# Side-chain swaps in a nanobody designed against a general stress protein

The target is a general stress protein from Bacteroidota.

Target sequence: MKEEQNQDVSKLVDLVKDVRSCMLITIEKYTDILAGRPMGISKIEEDGTMWFFTKTTSQKVDEIEQNSQISLAIMSESKNIYLMINGTADLSYDYGKMKELWNPAMKAWFPEGLEDPDMMLIKVTPSEARYWDSSASKMIVALNMVKAIVTGKEYNEGTHGKIRL

Starting nanobody, numbered sequentially along the chain: QVQLVETGGGLVQPGGSLRLSCTASGYTLSDYTSNWVRQAPGKGLEWLSGIFRGGRLTYYVDSVKGRFTISRDNAKNTLYLQMNSLQPDDTAVYFCARGKGFPRGGSGIDYWGQGTQVTVSS

All structures and outcomes here come from computational prediction, and none has been confirmed by experiment.

## CDR2 and CDR3 side chains

The first mutant, F52W+R56E+Y59S, has greatly reduced predicted binding relative to the starting nanobody, which remains the baseline. In the baseline's CDR2, F52 rests on target V61, E65 and M120, R56 hydrogen-bonds to target E65 and Q66, and Y59 bonds to the backbone of target L91. The mutant cannot be placed reliably. An acid beside target E65 may be repelled, but the swaps cannot be judged separately.

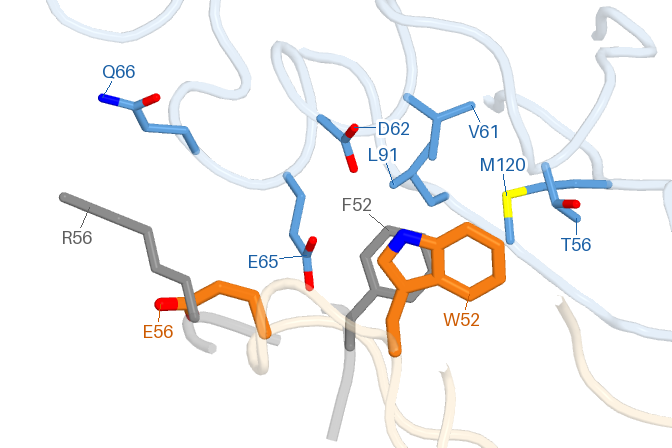
F52W and R56E near target V61, E65, Q66 and M120, with old side chains gray, new ones orange and target residues blue. Throughout, dashed lines are the polar contacts of just the one model drawn; only those that persist from model to model count as bonds in the text.

With F52R+G101K, predicted binding is also sharply reduced. Binder G101 only grazes target T56 in the baseline, and the mutant has no dependable pose. A charge at position 52 plausibly suits the nonpolar target V61 and M120 poorly, though the lysine may contribute.

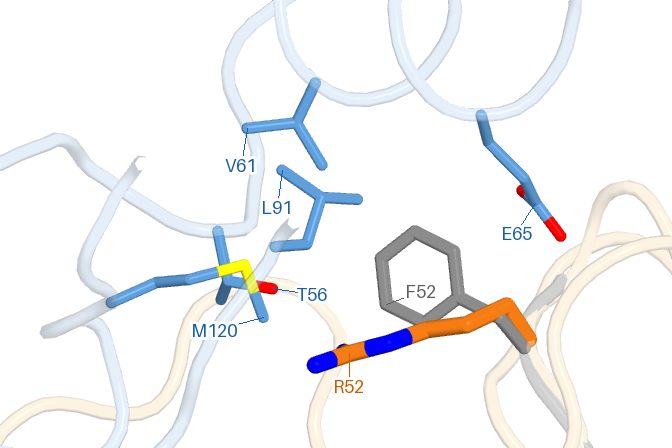
F52R laid onto the baseline pose, near target V61, E65 and M120.

P103W+S107Y leaves predicted binding about unchanged and is not carried forward. In CDR3, P103 brushes target Y93, whereas W103 finds no lasting partner. Binder Y107 replaces serine's faint contacts with packing and a hydrogen bond to target E115, yet the pair brings no net gain.

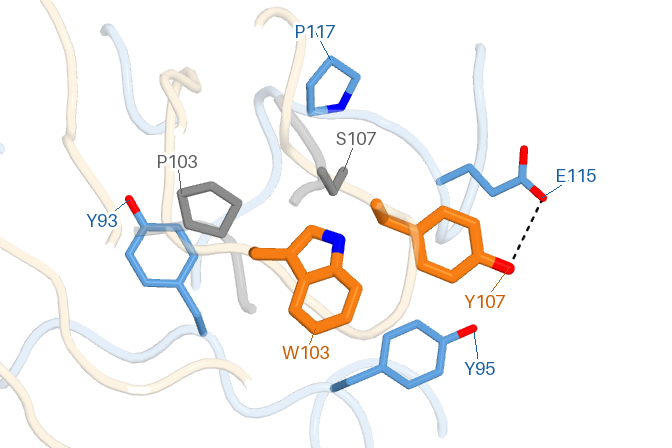
P103W and S107Y near target Y93, Y95, E115 and P117.

F52G alone reduces predicted binding. Glycine removes the ring that covers target V61, E65 and M120, and the pose becomes uncertain, suggesting that this packing helps seat CDR2.

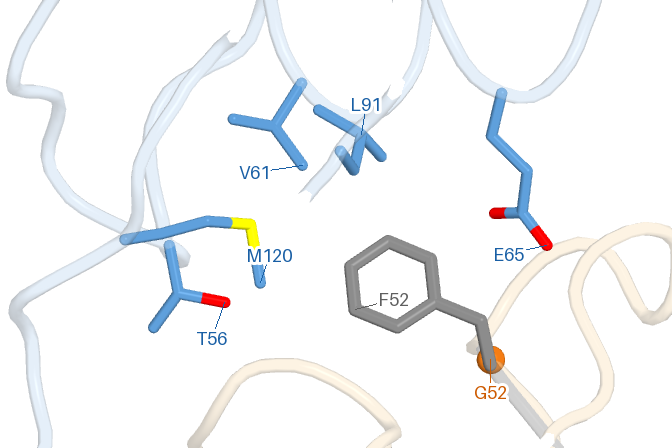
F52G laid onto the baseline pose, beside target V61, E65 and M120.

For F52N, predicted binding is greatly reduced. Again no reliable pose emerges, probably because a small polar amide is a poor substitute for a ring against target V61 and M120. The contacts do not explain why asparagine fares worse than glycine.

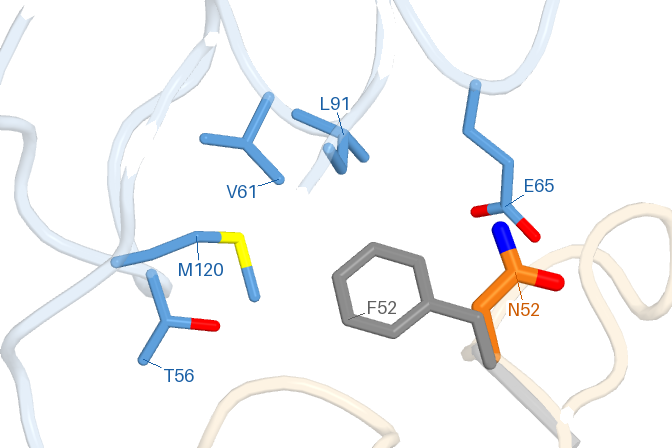
F52N superimposed on the baseline pose, with target V61, E65 and M120.

G105F+S107R improves predicted binding and becomes the baseline. Where binder G105 has no stable contact, F105 lies against target Y95 and E115. Binder R107 reaches further than serine, forming a salt bridge with target E112 and resting on P117. The pose shifts, and binder R104 gains a hydrogen bond to the backbone of target L114. A ring and a positive charge appear to complement this aromatic, acidic patch, although their separate shares are unknown.

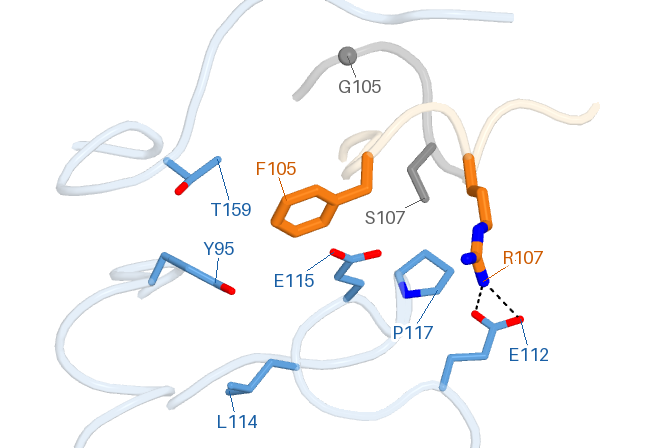
G105F and S107R near target Y95, E112, E115 and P117, with the old binder laid onto the new pose.

## The surface around target V61 and E65

Predicted binding is improved by R56K, which joins the baseline. Lysine keeps the backbone hydrogen bond and packing with target E65 and the bond to the Q66 backbone, but no longer packs against Q66. Elsewhere, the backbone of binder F102 gains a hydrogen bond to target Y93. The slimmer cation may fit this helix more easily, though the local contacts offer no clear reason.

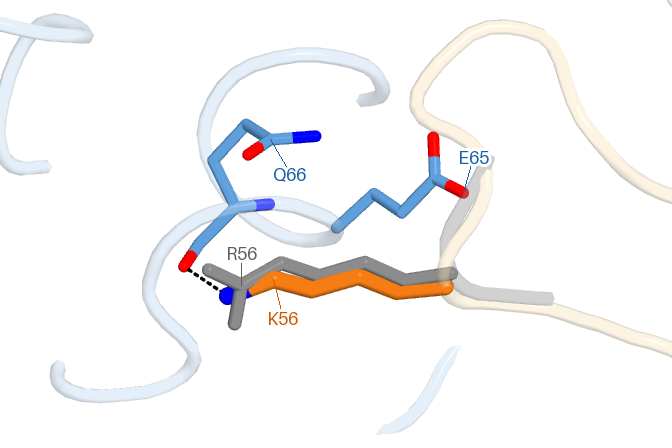
R56K beside target E65 and Q66.

The mutant T33V+F52L+G106L shows improved predicted binding, and all three swaps are carried forward. Binder L52 holds target V61 and E65 but gives up M120, V33 in CDR1 just reaches target T56, and L106, like the glycine before it, makes no persistent contact. Framework W47 now meets target Y93, and binder R53 trades its bond to the target T56 backbone for one to T57. Binder K56 loses its bond to target Q66, and binder K100 leaves target T57. The smaller leucine may let the nanobody settle differently, but no single swap can be credited.

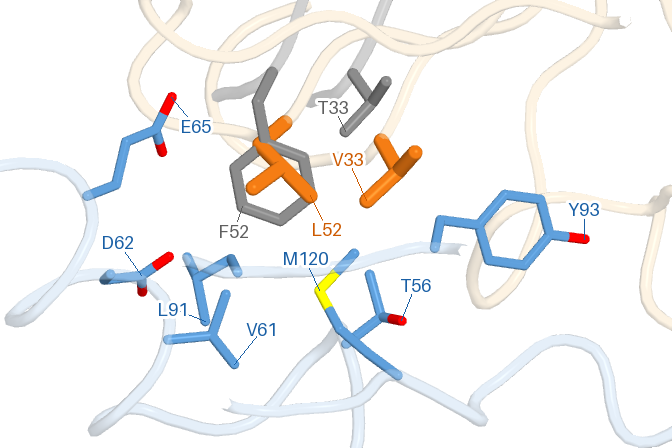
F52L and T33V near target T56, V61, E65 and M120.

Under L52F+R107G, predicted binding is strongly reduced. Binder F52 regains target M120, and the contacts of binder W47, R53, K56 and K100 return to their earlier pattern. In the baseline, R107 lies along target E112, E115 and P117, with its salt bridge now to E115, whereas glycine merely skims P117. Losing that arginine is a likely cost, though the reversion at position 52 may add to it.

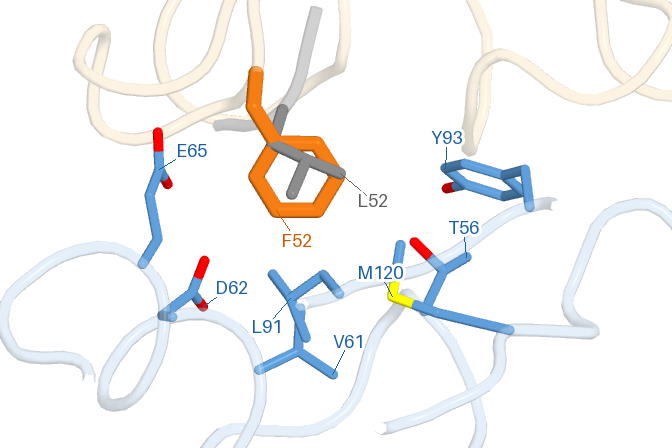
L52F among target V61, E65, L91 and M120.

K56R+F105G+R107S restores three starting residues, and predicted binding is greatly reduced. Binder R56 recovers packing against target Q66, but CDR3 loses both the ring on target Y95 and the salt bridge to E115. Binder W47 and L52 also slip off target Y93 and V61, respectively. The retained V33, L52 and L106 evidently cannot compensate.

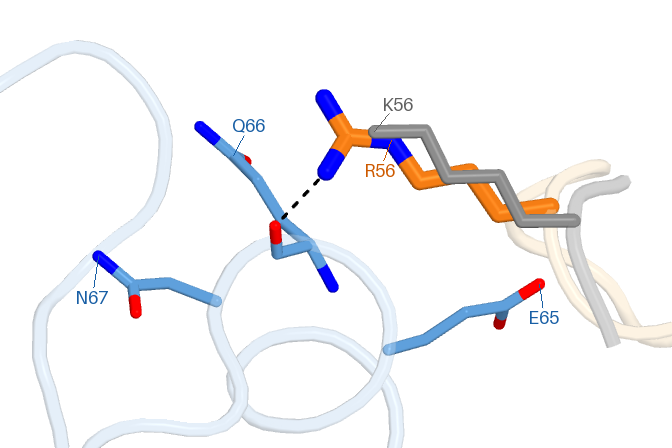
K56R next to target E65, Q66 and N67.

## The surface around target Y93

R104P reduces predicted binding. Proline still sits against target Y93 as arginine does, but binder W47 and Y59 lose their packing on that ring, and binder L52 leaves target V61. Proline's constrained backbone may reshape CDR3 and disturb the wider fit.

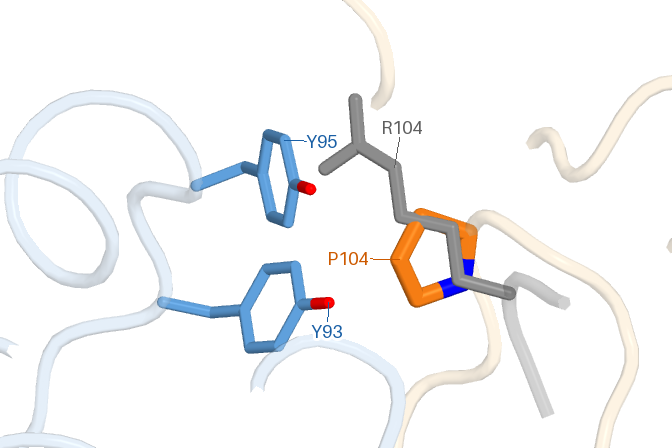
R104P beside target Y93 and Y95.

Predicted binding is heavily reduced for L52K+R104V. The baseline sets L52 on target V61 and E65 and R104 on target Y93, while the mutant has no trustworthy placement. This fits the poor showing of other polar residues at position 52, although valine's part is not isolated.

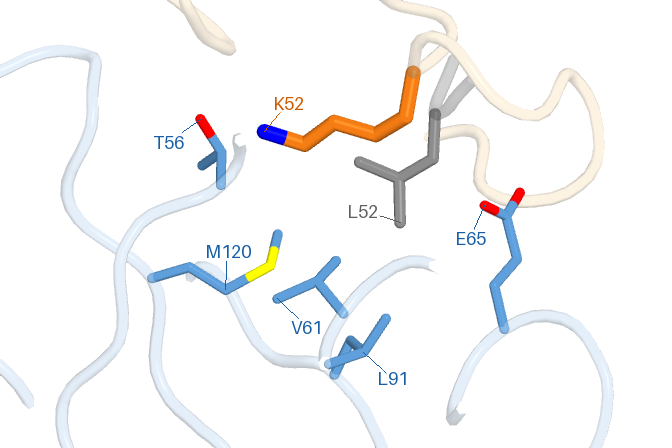
L52K near target V61, E65 and M120.

With R104K, predicted binding is essentially unchanged, and the baseline keeps arginine. Both side chains lean on target Y93, which suggests that either long, flexible cation serves here.

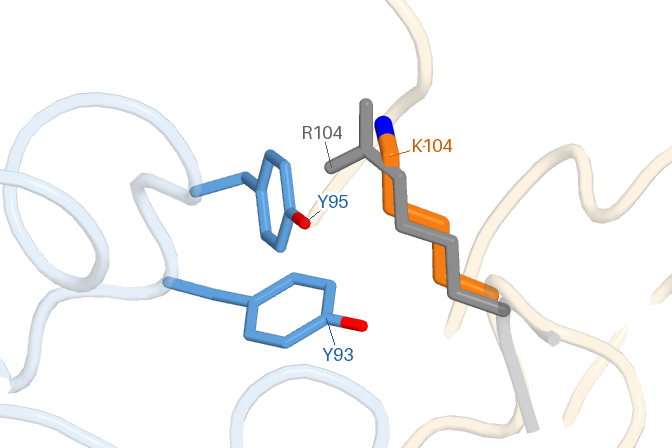
R104K with target Y93 and Y95.

F102Y likewise leaves predicted binding about unchanged and is not adopted. Binder F102 touches target Y93 and M120 and shares a backbone hydrogen bond with P117, of which tyrosine keeps only the Y93 contact. Binder R53 and K100 regain target T56 and T57, respectively, perhaps offsetting this loss and some lost packing by binder W47, L52 and Y59.

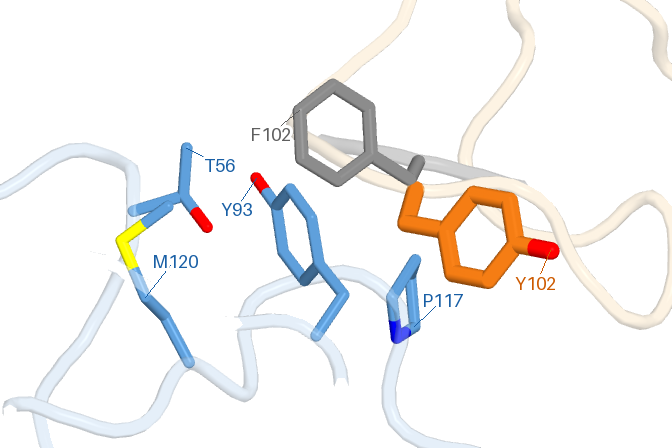
F102Y among target T56, Y93, P117 and M120.

## The CDR2 turn and its neighbours

G54D greatly reduces predicted binding. The backbone of binder G54 hydrogen-bonds to target E65, and with aspartate no convincing pose is found. A carboxylate close to target D62 and E65 is probably repelled, and the turn may also need glycine's flexibility.

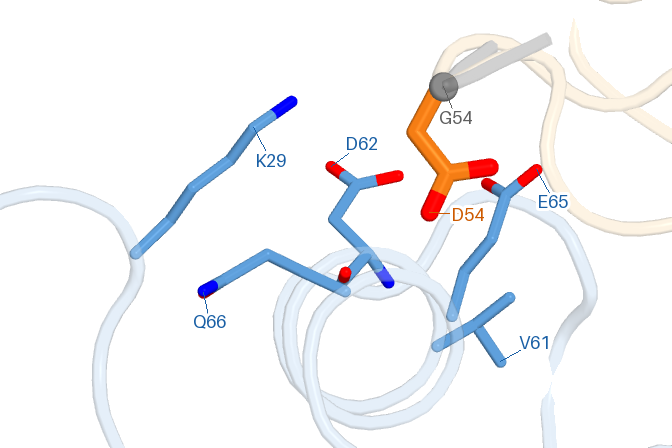
G54D laid onto the baseline pose, near target D62, E65 and Q66.

For R53Y+R104W, predicted binding is sharply reduced. In the baseline, R53 bonds to the backbones of target T57 and S58 and forms a salt bridge with D62, while R104 rests on target Y93. The mutant's pose is unresolved. Tyrosine cannot supply that salt bridge, which is a plausible cause, but the bulky tryptophan could also interfere.

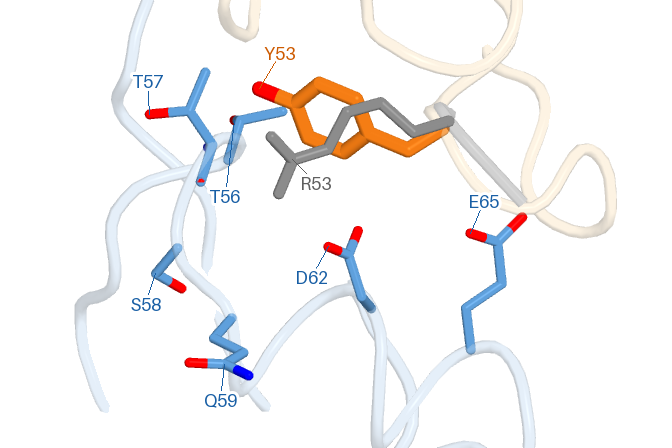
R53Y overlaid on the baseline pose, with target T57, S58 and D62.

The pair G54N+Y59F gives much reduced predicted binding. Binder N54 keeps the backbone bond to target E65, packs against it and adds a bond to the D62 backbone. Binder F59 stays on target Y93 and M120 but, lacking the hydroxyl, loses the hydrogen bond to L91 along with the packing there. Binder L52 also leaves target V61. Either the missing hydroxyl or strain in the turn could outweigh the added contacts.

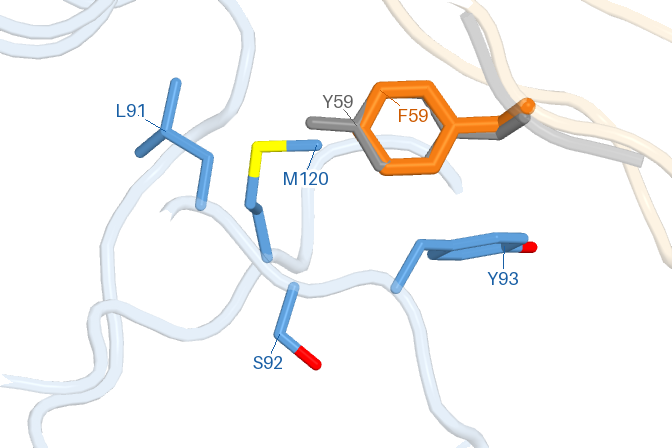
Y59F beside target L91, Y93 and M120.

## The patch at target Y95 and E115

Predicted binding is reduced by F105R. Arginine gives up the ring's contact with target Y95 and forms a salt bridge with E115, while binder R107 loses its own bridge to that residue and binder L52 leaves target V61. The two arginines appear to compete for one carboxylate, so aromatic packing is lost for little return.

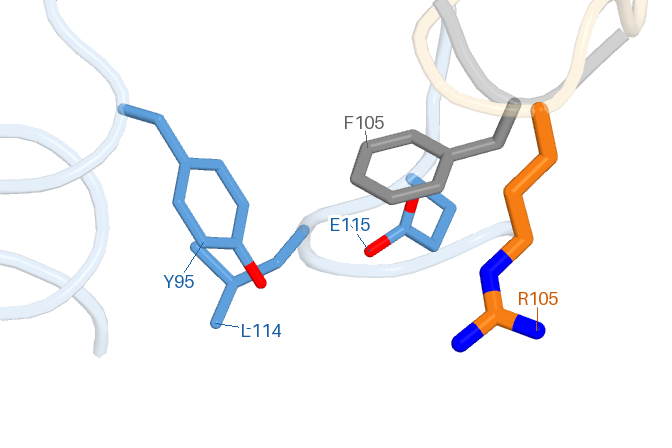
F105R near target Y95, L114 and E115.

## The interface as a whole

The best design is T33V+F52L+R56K+G105F+G106L+S107R. Its predicted binding is greatly improved over the start, and its interface is modelled with confidence.

Final sequence: QVQLVETGGGLVQPGGSLRLSCTASGYTLSDYVSNWVRQAPGKGLEWLSGILRGGKLTYYVDSVKGRFTISRDNAKNTLYLQMNSLQPDDTAVYFCARGKGFPRFLRGIDYWGQGTQVTVSS

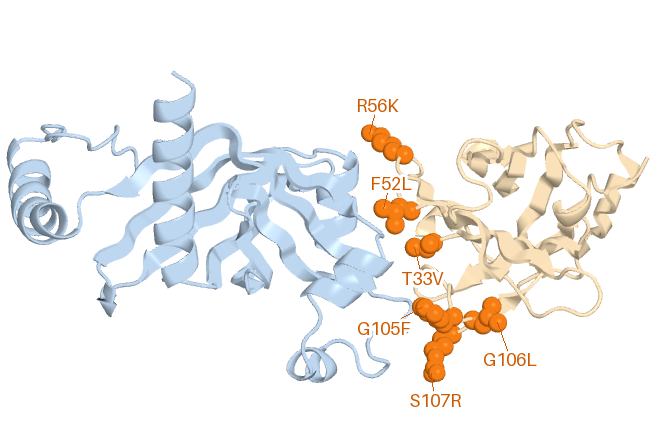
The final complex, with the target pale blue, the binder pale orange and side chains that differ from the start as orange spheres.

In CDR2, the predictions favor a turn whose backbone, from binder G54 to L57, hydrogen-bonds to target E65. They favor a hydrophobic residue at 52 against target V61, with leucine in the best design and phenylalanine also workable, and they prefer lysine to arginine at 56. Binder R53, paired with target D62, and Y59, bonded to target L91, look worth keeping, although neither is changed on its own.

In CDR3, the predictions favor an aromatic ring at 105 against target Y95, together with arginine at 107 beside target E112 and E115. Around target Y93, which framework W47 also touches, they accept phenylalanine or tyrosine at 102 and arginine or lysine at 104. They disfavor glycine and polar or charged residues at 52, aspartate at 54, proline at 104, and arginine in place of the ring at 105.